Researcher: This site mixes exposed aromatic side chains with charged loops, so a binder has to cover greasy surface without stranding charges. The target is a Knr4/Smi1-like domain-containing protein from Bacteroidota, and the binder is a nanobody, numbered sequentially rather than by an antibody scheme.

Target sequence: MKDNIIEAFFSAFFNARKLTSVYTKDTPKEMMASPVDEEGWFIWKPLNGTFSAEDYRKVEEKFNVVFPQSFINFHKRYFFLDCDCRLLRLPYSNPNQPLQEITDPLEDADYLASLGLYPFAWEGNDNGHLVFDGREDKENNEFPIRLFDYSWDELDGLSAIIFSSFSKLLECLTHYMKEVKTRQDFDVVPDFLEIDPEGAGKYGREYWLGWAGMMKGNYEYFKDNPWPF

Starting nanobody: EVQLVESGGGLVQPGRSLTLSCAASGFTRRPPNLGWYRQAPGKQRELVAAIFDREKNYADSVKGRFTISRDNAKNSIYLQMNSLRPEDTALYYCARIRFSFFGYRADYWGQGTQVTVSS

Computed backbone of the complex, before any changes:
Amino acid sequence: MKDNIIEAFFSAFFNARKLTSVYTKDTPKEMMASPVDEEGWFIWKPLNGTFSAEDYRKVEEKFNVVFPQSFINFHKRYFFLDCDCRLLRLPYSNPNQPLQEITDPLEDADYLASLGLYPFAWEGNDNGHLVFDGREDKENNEFPIRLFDYSWDELDGLSAIIFSSFSKLLECLTHYMKEVKTRQDFDVVPDFLEIDPEGAGKYGREYWLGWAGMMKGNYEYFKDNPWPF
Amino acid sequence: EVQLVESGGGLVQPGRSLTLSCAASGFTRRPPNLGWYRQAPGKQRELVAAIFDREKNYADSVKGRFTISRDNAKNSIYLQMNSLRPEDTALYYCARIRFSFFGYRADYWGQGTQVTVSS
Repeated sequence: MKDNIIEAFFSAFFNARKLTSVYTKDTPKEMMASPVDEEGWFIWKPLNGTFSAEDYRKVEEKFNVVFPQSFINFHKRYFFLDCDCRLLRLPYSNPNQPLQEITDPLEDADYLASLGLYPFAWEGNDNGHLVFDGREDKENNEFPIRLFDYSWDELDGLSAIIFSSFSKLLECLTHYMKEVKTRQDFDVVPDFLEIDPEGAGKYGREYWLGWAGMMKGNYEYFKDNPWPF
Repeated sequence: EVQLVESGGGLVQPGRSLTLSCAASGFTRRPPNLGWYRQAPGKQRELVAAIFDREKNYADSVKGRFTISRDNAKNSIYLQMNSLRPEDTALYYCARIRFSFFGYRADYWGQGTQVTVSS
């Protein structure tokens, strides 16, 4: 995977998002860039990552899963805390809790690995986990991505492909974070269909236009009927 | 298993203060987006105050008198109610708020805590 996709994502994320996390007993002091405020938030700063490929291999062995190389390269690049991109949340890399956020989705849905579905992230409106669909043979394990919604029985909660790969997920989110500075979010999200024509465009149209529709409906509602939010 | 537990309601005289608490548990997103709603007898449930991400918003009827706050370590929000009036009498609910077509909508509710303001 090209390092420029990873660096472009982190550059956009660090500039577009307030780098805040909730303080806990596992908060790495070396990543704190502010005191903890009265609500328990602090500002953090990234550090160069020091996890090894072997650290990820141990997680893969323990849970009988296979991660895309692009995902491993992404997660290894920095230590970083809450990575909430609105449409989805990516697992943080905390030096005091090695790979805990990678293992948490696997523990939540441990039976999925035997079905070739590898949870790795959280859907942004709290509907479930994003999963790598490892049922497909792909070079470097660059599996397509689906949502698994826990509110349904068994595999009925599995969406169509919403991204063709983790690299395309990063490209779409990078584009999103840059464009929403000057464009309405409901105008930006449909761009994913062209950025990822083999995933979002071919299979994920209903999903992403659904998100855009919710964003637009919300905007129109508040334009004519101001809600106190 | 998702739970929202309110506490701190009671009977108070006009002009006095009261603090409500809401403890949240079982949400995978942390911190959850939460708000306070209230329902007076015979009236519709109305939004009083909300924390969405880090933004705080208030109904016009309570601005300057009520303050919402959060303790993220305890997954809790609070409503400090000052200068209470009889019209503040209501059952107060904590709710989880999610994104929808019609703004942010509550989709999990606590049982509520009664606030009665009378002499």

Modeller: Every structure and outcome here comes from computation, not from an assay. Each step changes the best nanobody so far, the template, and is compared with it.

Researcher: How would it fare with arginine 29 to lysine and arginine 98 to histidine?

Modeller: Far worse than the template, by prediction. In CDR3, Arg98 hydrogen-bonds to target Asn127 and the backbone of Asn125, while Arg29 in CDR1 only grazes target Asp126. The variant cannot be placed reliably. Histidine may be too short for those bonds, but neither change is isolated.

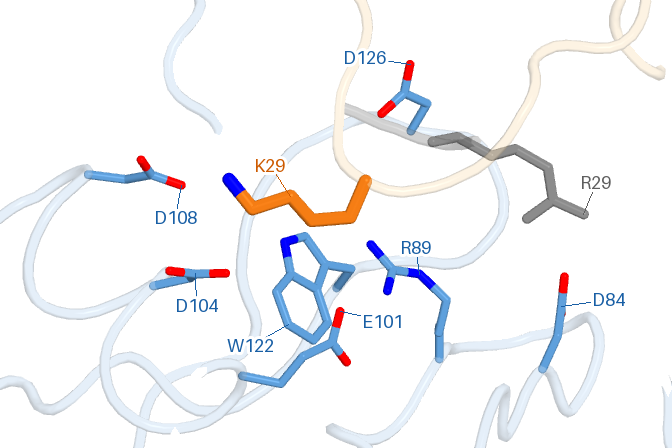
Arginine 29 to lysine, overlaid on the template's pose, with the old side chain gray, the new one orange and target residues, including Asp84 and Asp126, blue. The close-ups each come from a single predicted structure, whose polar contacts are dashed; the text counts only contacts that most of the models share.

Researcher: Do arginine 54 to glycine and tyrosine 58 to tryptophan strengthen, weaken or preserve binding?

Modeller: They are predicted to weaken it. In CDR2, Arg54 lies against target Thr20 and Trp41 and pairs with Asp37, while the binder's Tyr58 has no consistent partner. No dependable pose emerges. Glycine would give up those side-chain contacts, though the bulkier tryptophan could also matter.

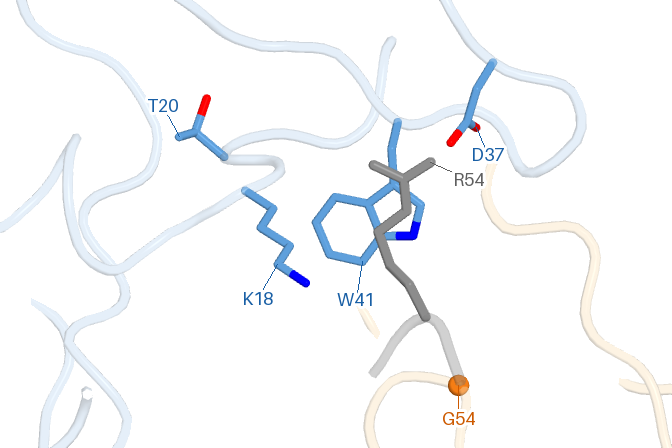
Arginine 54 to glycine, with target Thr20, Asp37 and Trp41.

Researcher: Are phenylalanine 99 to leucine and phenylalanine 101 to tyrosine tolerated without loss of affinity?

Modeller: Yes, and predicted affinity even improves, so both CDR3 changes enter the template. Leu99 keeps the backbone hydrogen bond to target Asn125 and the packing against Trp211, Met214 and Asn218, dropping Met215. The binder's Tyr101 still rests on target Gly213 and Met214, without the earlier backbone bond to Asn218. These contacts don't explain the gain, and neither change can be credited alone.

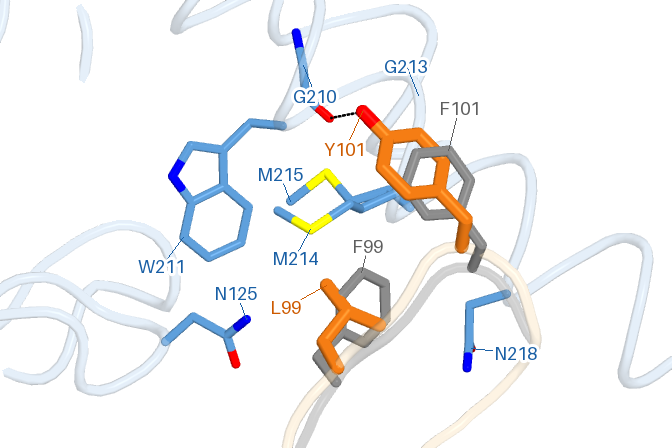
Phenylalanine 99 to leucine and phenylalanine 101 to tyrosine, with target Trp211, Met214 and Asn218.

Researcher: In which direction does tyrosine 58 to aspartate push binding?

Modeller: Sharply downward, in the prediction. The binder's Tyr58 only brushes target Trp227, yet with aspartate there is no reliable pose. So light a contact hardly explains the loss, although a charge may be unwelcome beside that aromatic surface.

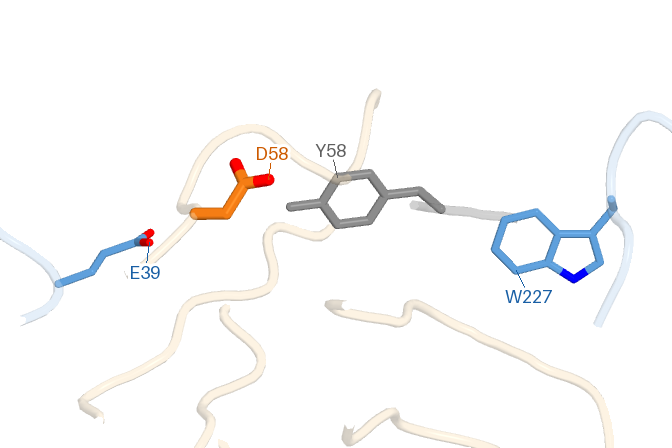
Tyrosine 58 to aspartate, overlaid on the template's pose, with target Glu39 and Trp227.

Researcher: Would skipping phenylalanine 52 to valine with arginine 54 to glycine mean missing a better binder?

Modeller: No, predicted binding declines steeply. In CDR2, Phe52 meets target Phe229, and Arg54 engages target Asp37 and Trp41. The variant has no trustworthy placement. Shrinking both side chains plausibly removes too much contact surface.

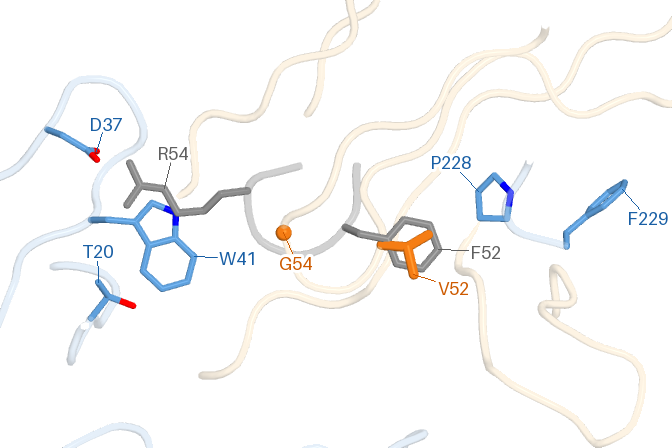
Arginine 54 to glycine and phenylalanine 52 to valine, with target Asp37, Trp41 and Phe229.

Researcher: Were the binder to carry asparagine 57 to aspartate, how would it fare?

Modeller: It is predicted to be on par with the template, which stays as it is. This CDR2 residue moves from target Trp227 and Phe229 to Pro228 and Phe229. Aspartate is about the size of asparagine, which may be why similar packing survives.

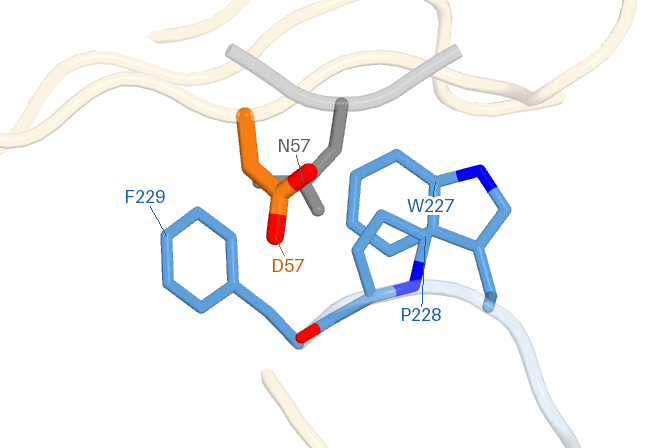
Asparagine 57 to aspartate, with target Trp227, Pro228 and Phe229.

Researcher: What is your estimate for arginine 29 to lysine with leucine 99 to serine?

Modeller: Computed binding weakens greatly. In this template, Arg29 forms salt bridges with target Glu101 and Asp104, and Leu99 nestles against target Trp211, Met214 and Asn218. The variant's pose is uncertain. A small, polar serine probably covers that largely greasy patch poorly, but the lysine may share the blame.

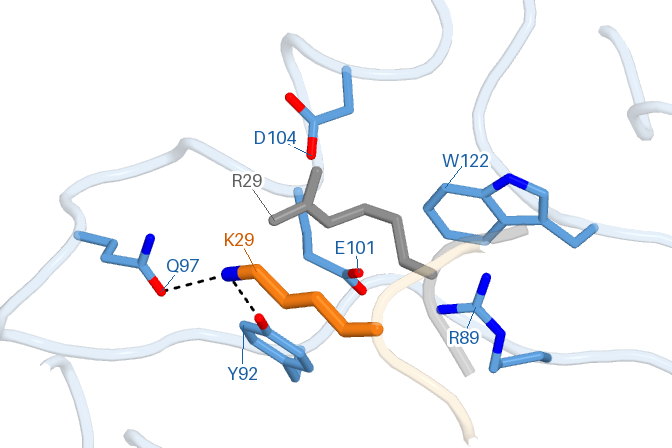
Arginine 29 to lysine, with target Glu101 and Asp104.

Researcher: Is serine 100 to glycine tolerated?

Modeller: Yes, and modelled affinity improves, so glycine joins the template. In CDR3, Ser100 only skims target Met214 and Asn218, whereas the glycine's backbone hydrogen-bonds to Asn218. Framework Asn72 also gains a backbone bond with target Glu39. Glycine's flexibility may let the loop settle against the target helix.

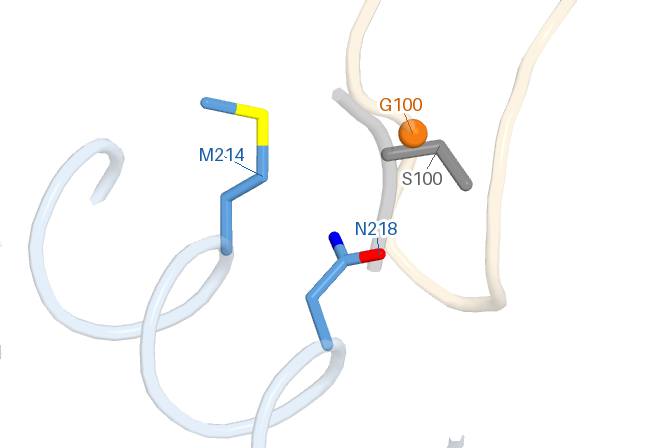
Serine 100 to glycine, with target Met214 and Asn218.

Researcher: Which way does arginine 54 to tryptophan push binding?

Modeller: Upward, by prediction, and the change is carried forward. The residue trades its salt bridge to target Asp37 and contact with Trp41 for packing against Arg17. An aromatic face suits an arginine neighbour, which may explain the gain. Elsewhere, binder Leu47 leaves target Trp227, and binder Arg29 pairs with target Asp126 while pressing against the like-charged Arg89.

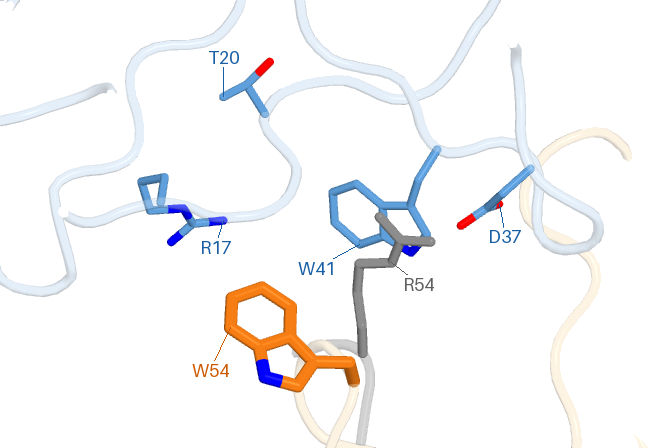
Arginine 54 to tryptophan, with target Arg17, Asp37 and Trp41.

Researcher: If I drop leucine 99 to lysine with glycine 103 to methionine from the panel, do I miss a better binder?

Modeller: No, binding is expected to be far worse. In CDR3, Leu99 touches target Met214, and the backbones of Leu99 and Gly103 bond to target Asn125 and Asn218 respectively. The variant finds no convincing pose. A charge on greasy surface, crowding of the loop, or both could be responsible.

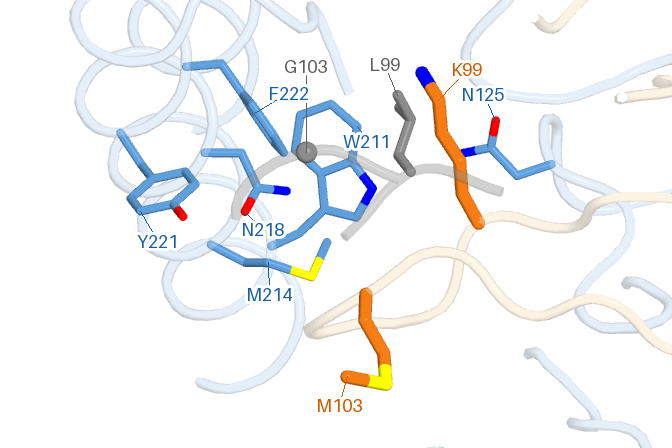
Leucine 99 to lysine and glycine 103 to methionine, with target Asn125, Met214 and Asn218.

Researcher: How would the binder fare with arginine 29 to glutamate and tyrosine 58 to valine?

Modeller: Far worse than the template, as modelled. Binder Arg29 bridges to target Asp84 and Asp126, whereas glutamate puts a negative charge near Asp126. Binder Tyr58 rests on target Pro228, which valine scarcely reaches. The pose shifts, separating binder Pro31 from target Trp41 and binder Asn72 from target Glu39. Repulsion and lost packing may both contribute.

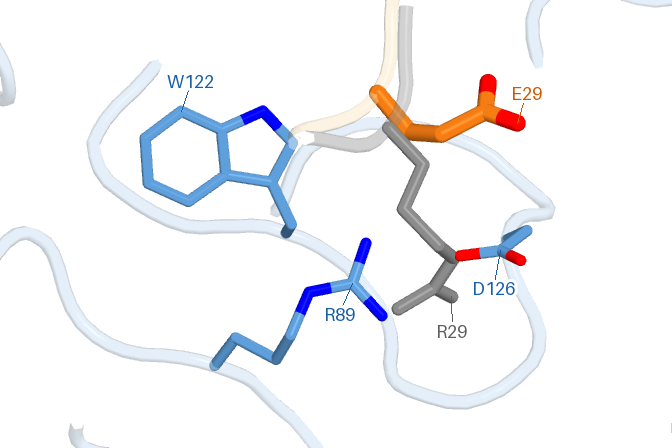
Arginine 29 to glutamate, with the template overlaid on the new pose beside target Arg89, Trp122 and Asp126.

Researcher: Does tyrosine 58 to arginine strengthen, weaken or preserve binding?

Modeller: It weakens predicted binding. The tyrosine's contact with target Pro228 goes, and arginine finds no lasting partner. The pose moves, and binder Arg29 exchanges target Asp84 and Asp126 for Glu101. Since either charge at position 58 does worse, the neutral ring may help seat the nanobody.

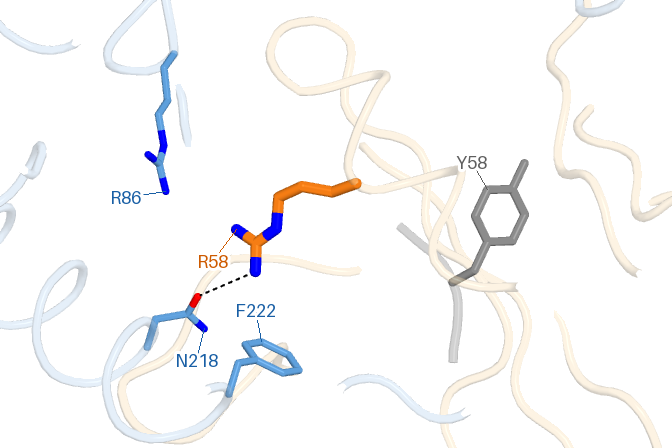
Tyrosine 58 to arginine, with the template overlaid on the new pose beside target Arg86, Asn218 and Phe222.

Researcher: Are lysine 56 to tyrosine and glycine 103 to phenylalanine tolerated?

Modeller: No, much predicted affinity is lost. In CDR2, Tyr56 hydrogen-bonds to target Glu39, which lysine only grazes. But binder Phe103 loses glycine's backbone bond to target Asn218 and makes only glancing contacts. Binder Tyr101 also lets go of target Gly213 and Asn218, although binder Phe102 gains a bond to the latter. Bulk at 103 may distort the loop, but that change is not isolated.

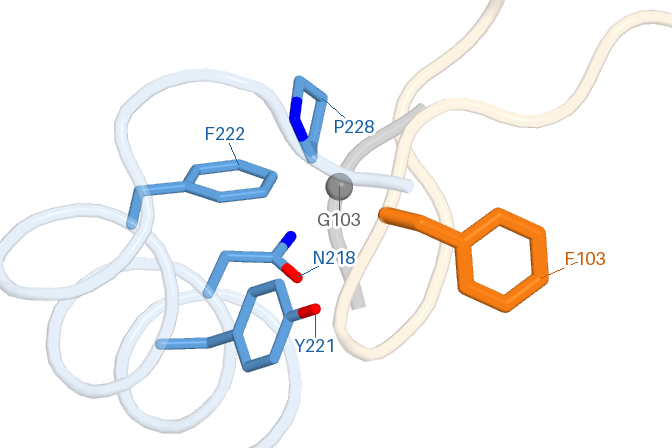
Glycine 103 to phenylalanine, with target Asn218, Phe222 and Pro228.

Researcher: In which direction do arginine 29 to phenylalanine and asparagine 57 to glycine push binding?

Modeller: Steeply downward, as computed. Binder Phe29 lies against target Trp122 and Asp126 but cannot form arginine's salt bridges. Binder Asn57 sits against target Phe222 and Trp227, while glycine merely brushes Trp227 and Pro228. The pose shifts: binder Asn33 gains bonds to target Asp126, but binder Asn72 loses its bonds to target Glu39. Either change could be responsible.

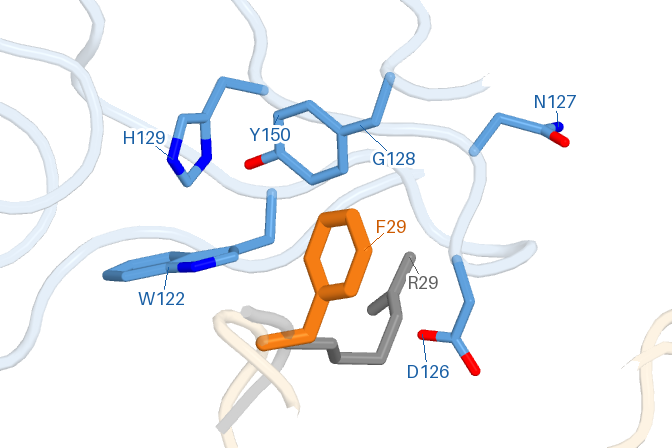
Arginine 29 to phenylalanine, with the template overlaid on the new pose beside target Trp122 and Asp126.

Researcher: Which design is best overall?

Modeller: The one with arginine 54 to tryptophan, phenylalanine 99 to leucine, serine 100 to glycine and phenylalanine 101 to tyrosine. It is predicted to bind far better than the starting nanobody, with a confidently modelled interface.

Its sequence: EVQLVESGGGLVQPGRSLTLSCAASGFTRRPPNLGWYRQAPGKQRELVAAIFDWEKNYADSVKGRFTISRDNAKNSIYLQMNSLRPEDTALYYCARIRLGYFGYRADYWGQGTQVTVSS

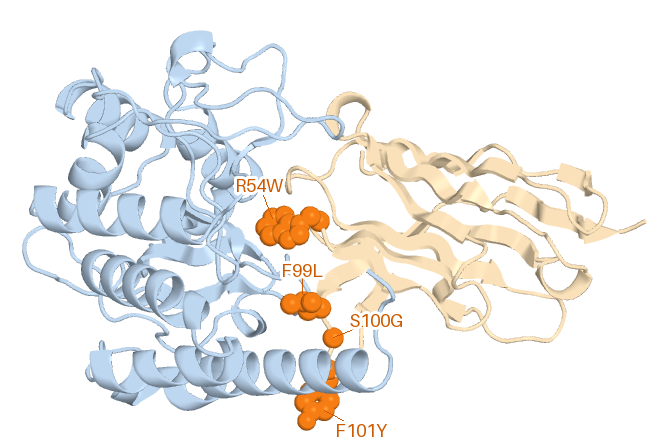
The whole complex, with the target pale blue, the binder pale orange and the side chains that differ from the start as orange spheres.

Researcher: So what does this target want from a binder?

Modeller: The predictions favor a CDR3 lying close along the target helix. The backbones of binder Gly100, Tyr101 and Gly103 bond to target Asn218. Binder Leu99 and Tyr101 cover target Met214, and binder Phe102 and Tyr104 meet target Tyr221 and Phe222.

For the acidic loops, they favor arginines: binder Arg29, Arg30 and Arg96 pair with the target's Asp82, Asp84 and Asp126 cluster, while binder Arg98 bonds to target Asn127. In CDR2 they favor aromatic rings, Trp54 against target Arg17 and Tyr58 against target Pro228, with asparagine or aspartate acceptable at 57. Framework Asn72 holds the backbone of target Glu39.

They argue against a charge at binder position 58. Replacing Arg29 or Arg98, shrinking CDR2 side chains, making 99 polar or charged, and adding bulk at 103 also look unfavorable, though those warnings rest on paired changes.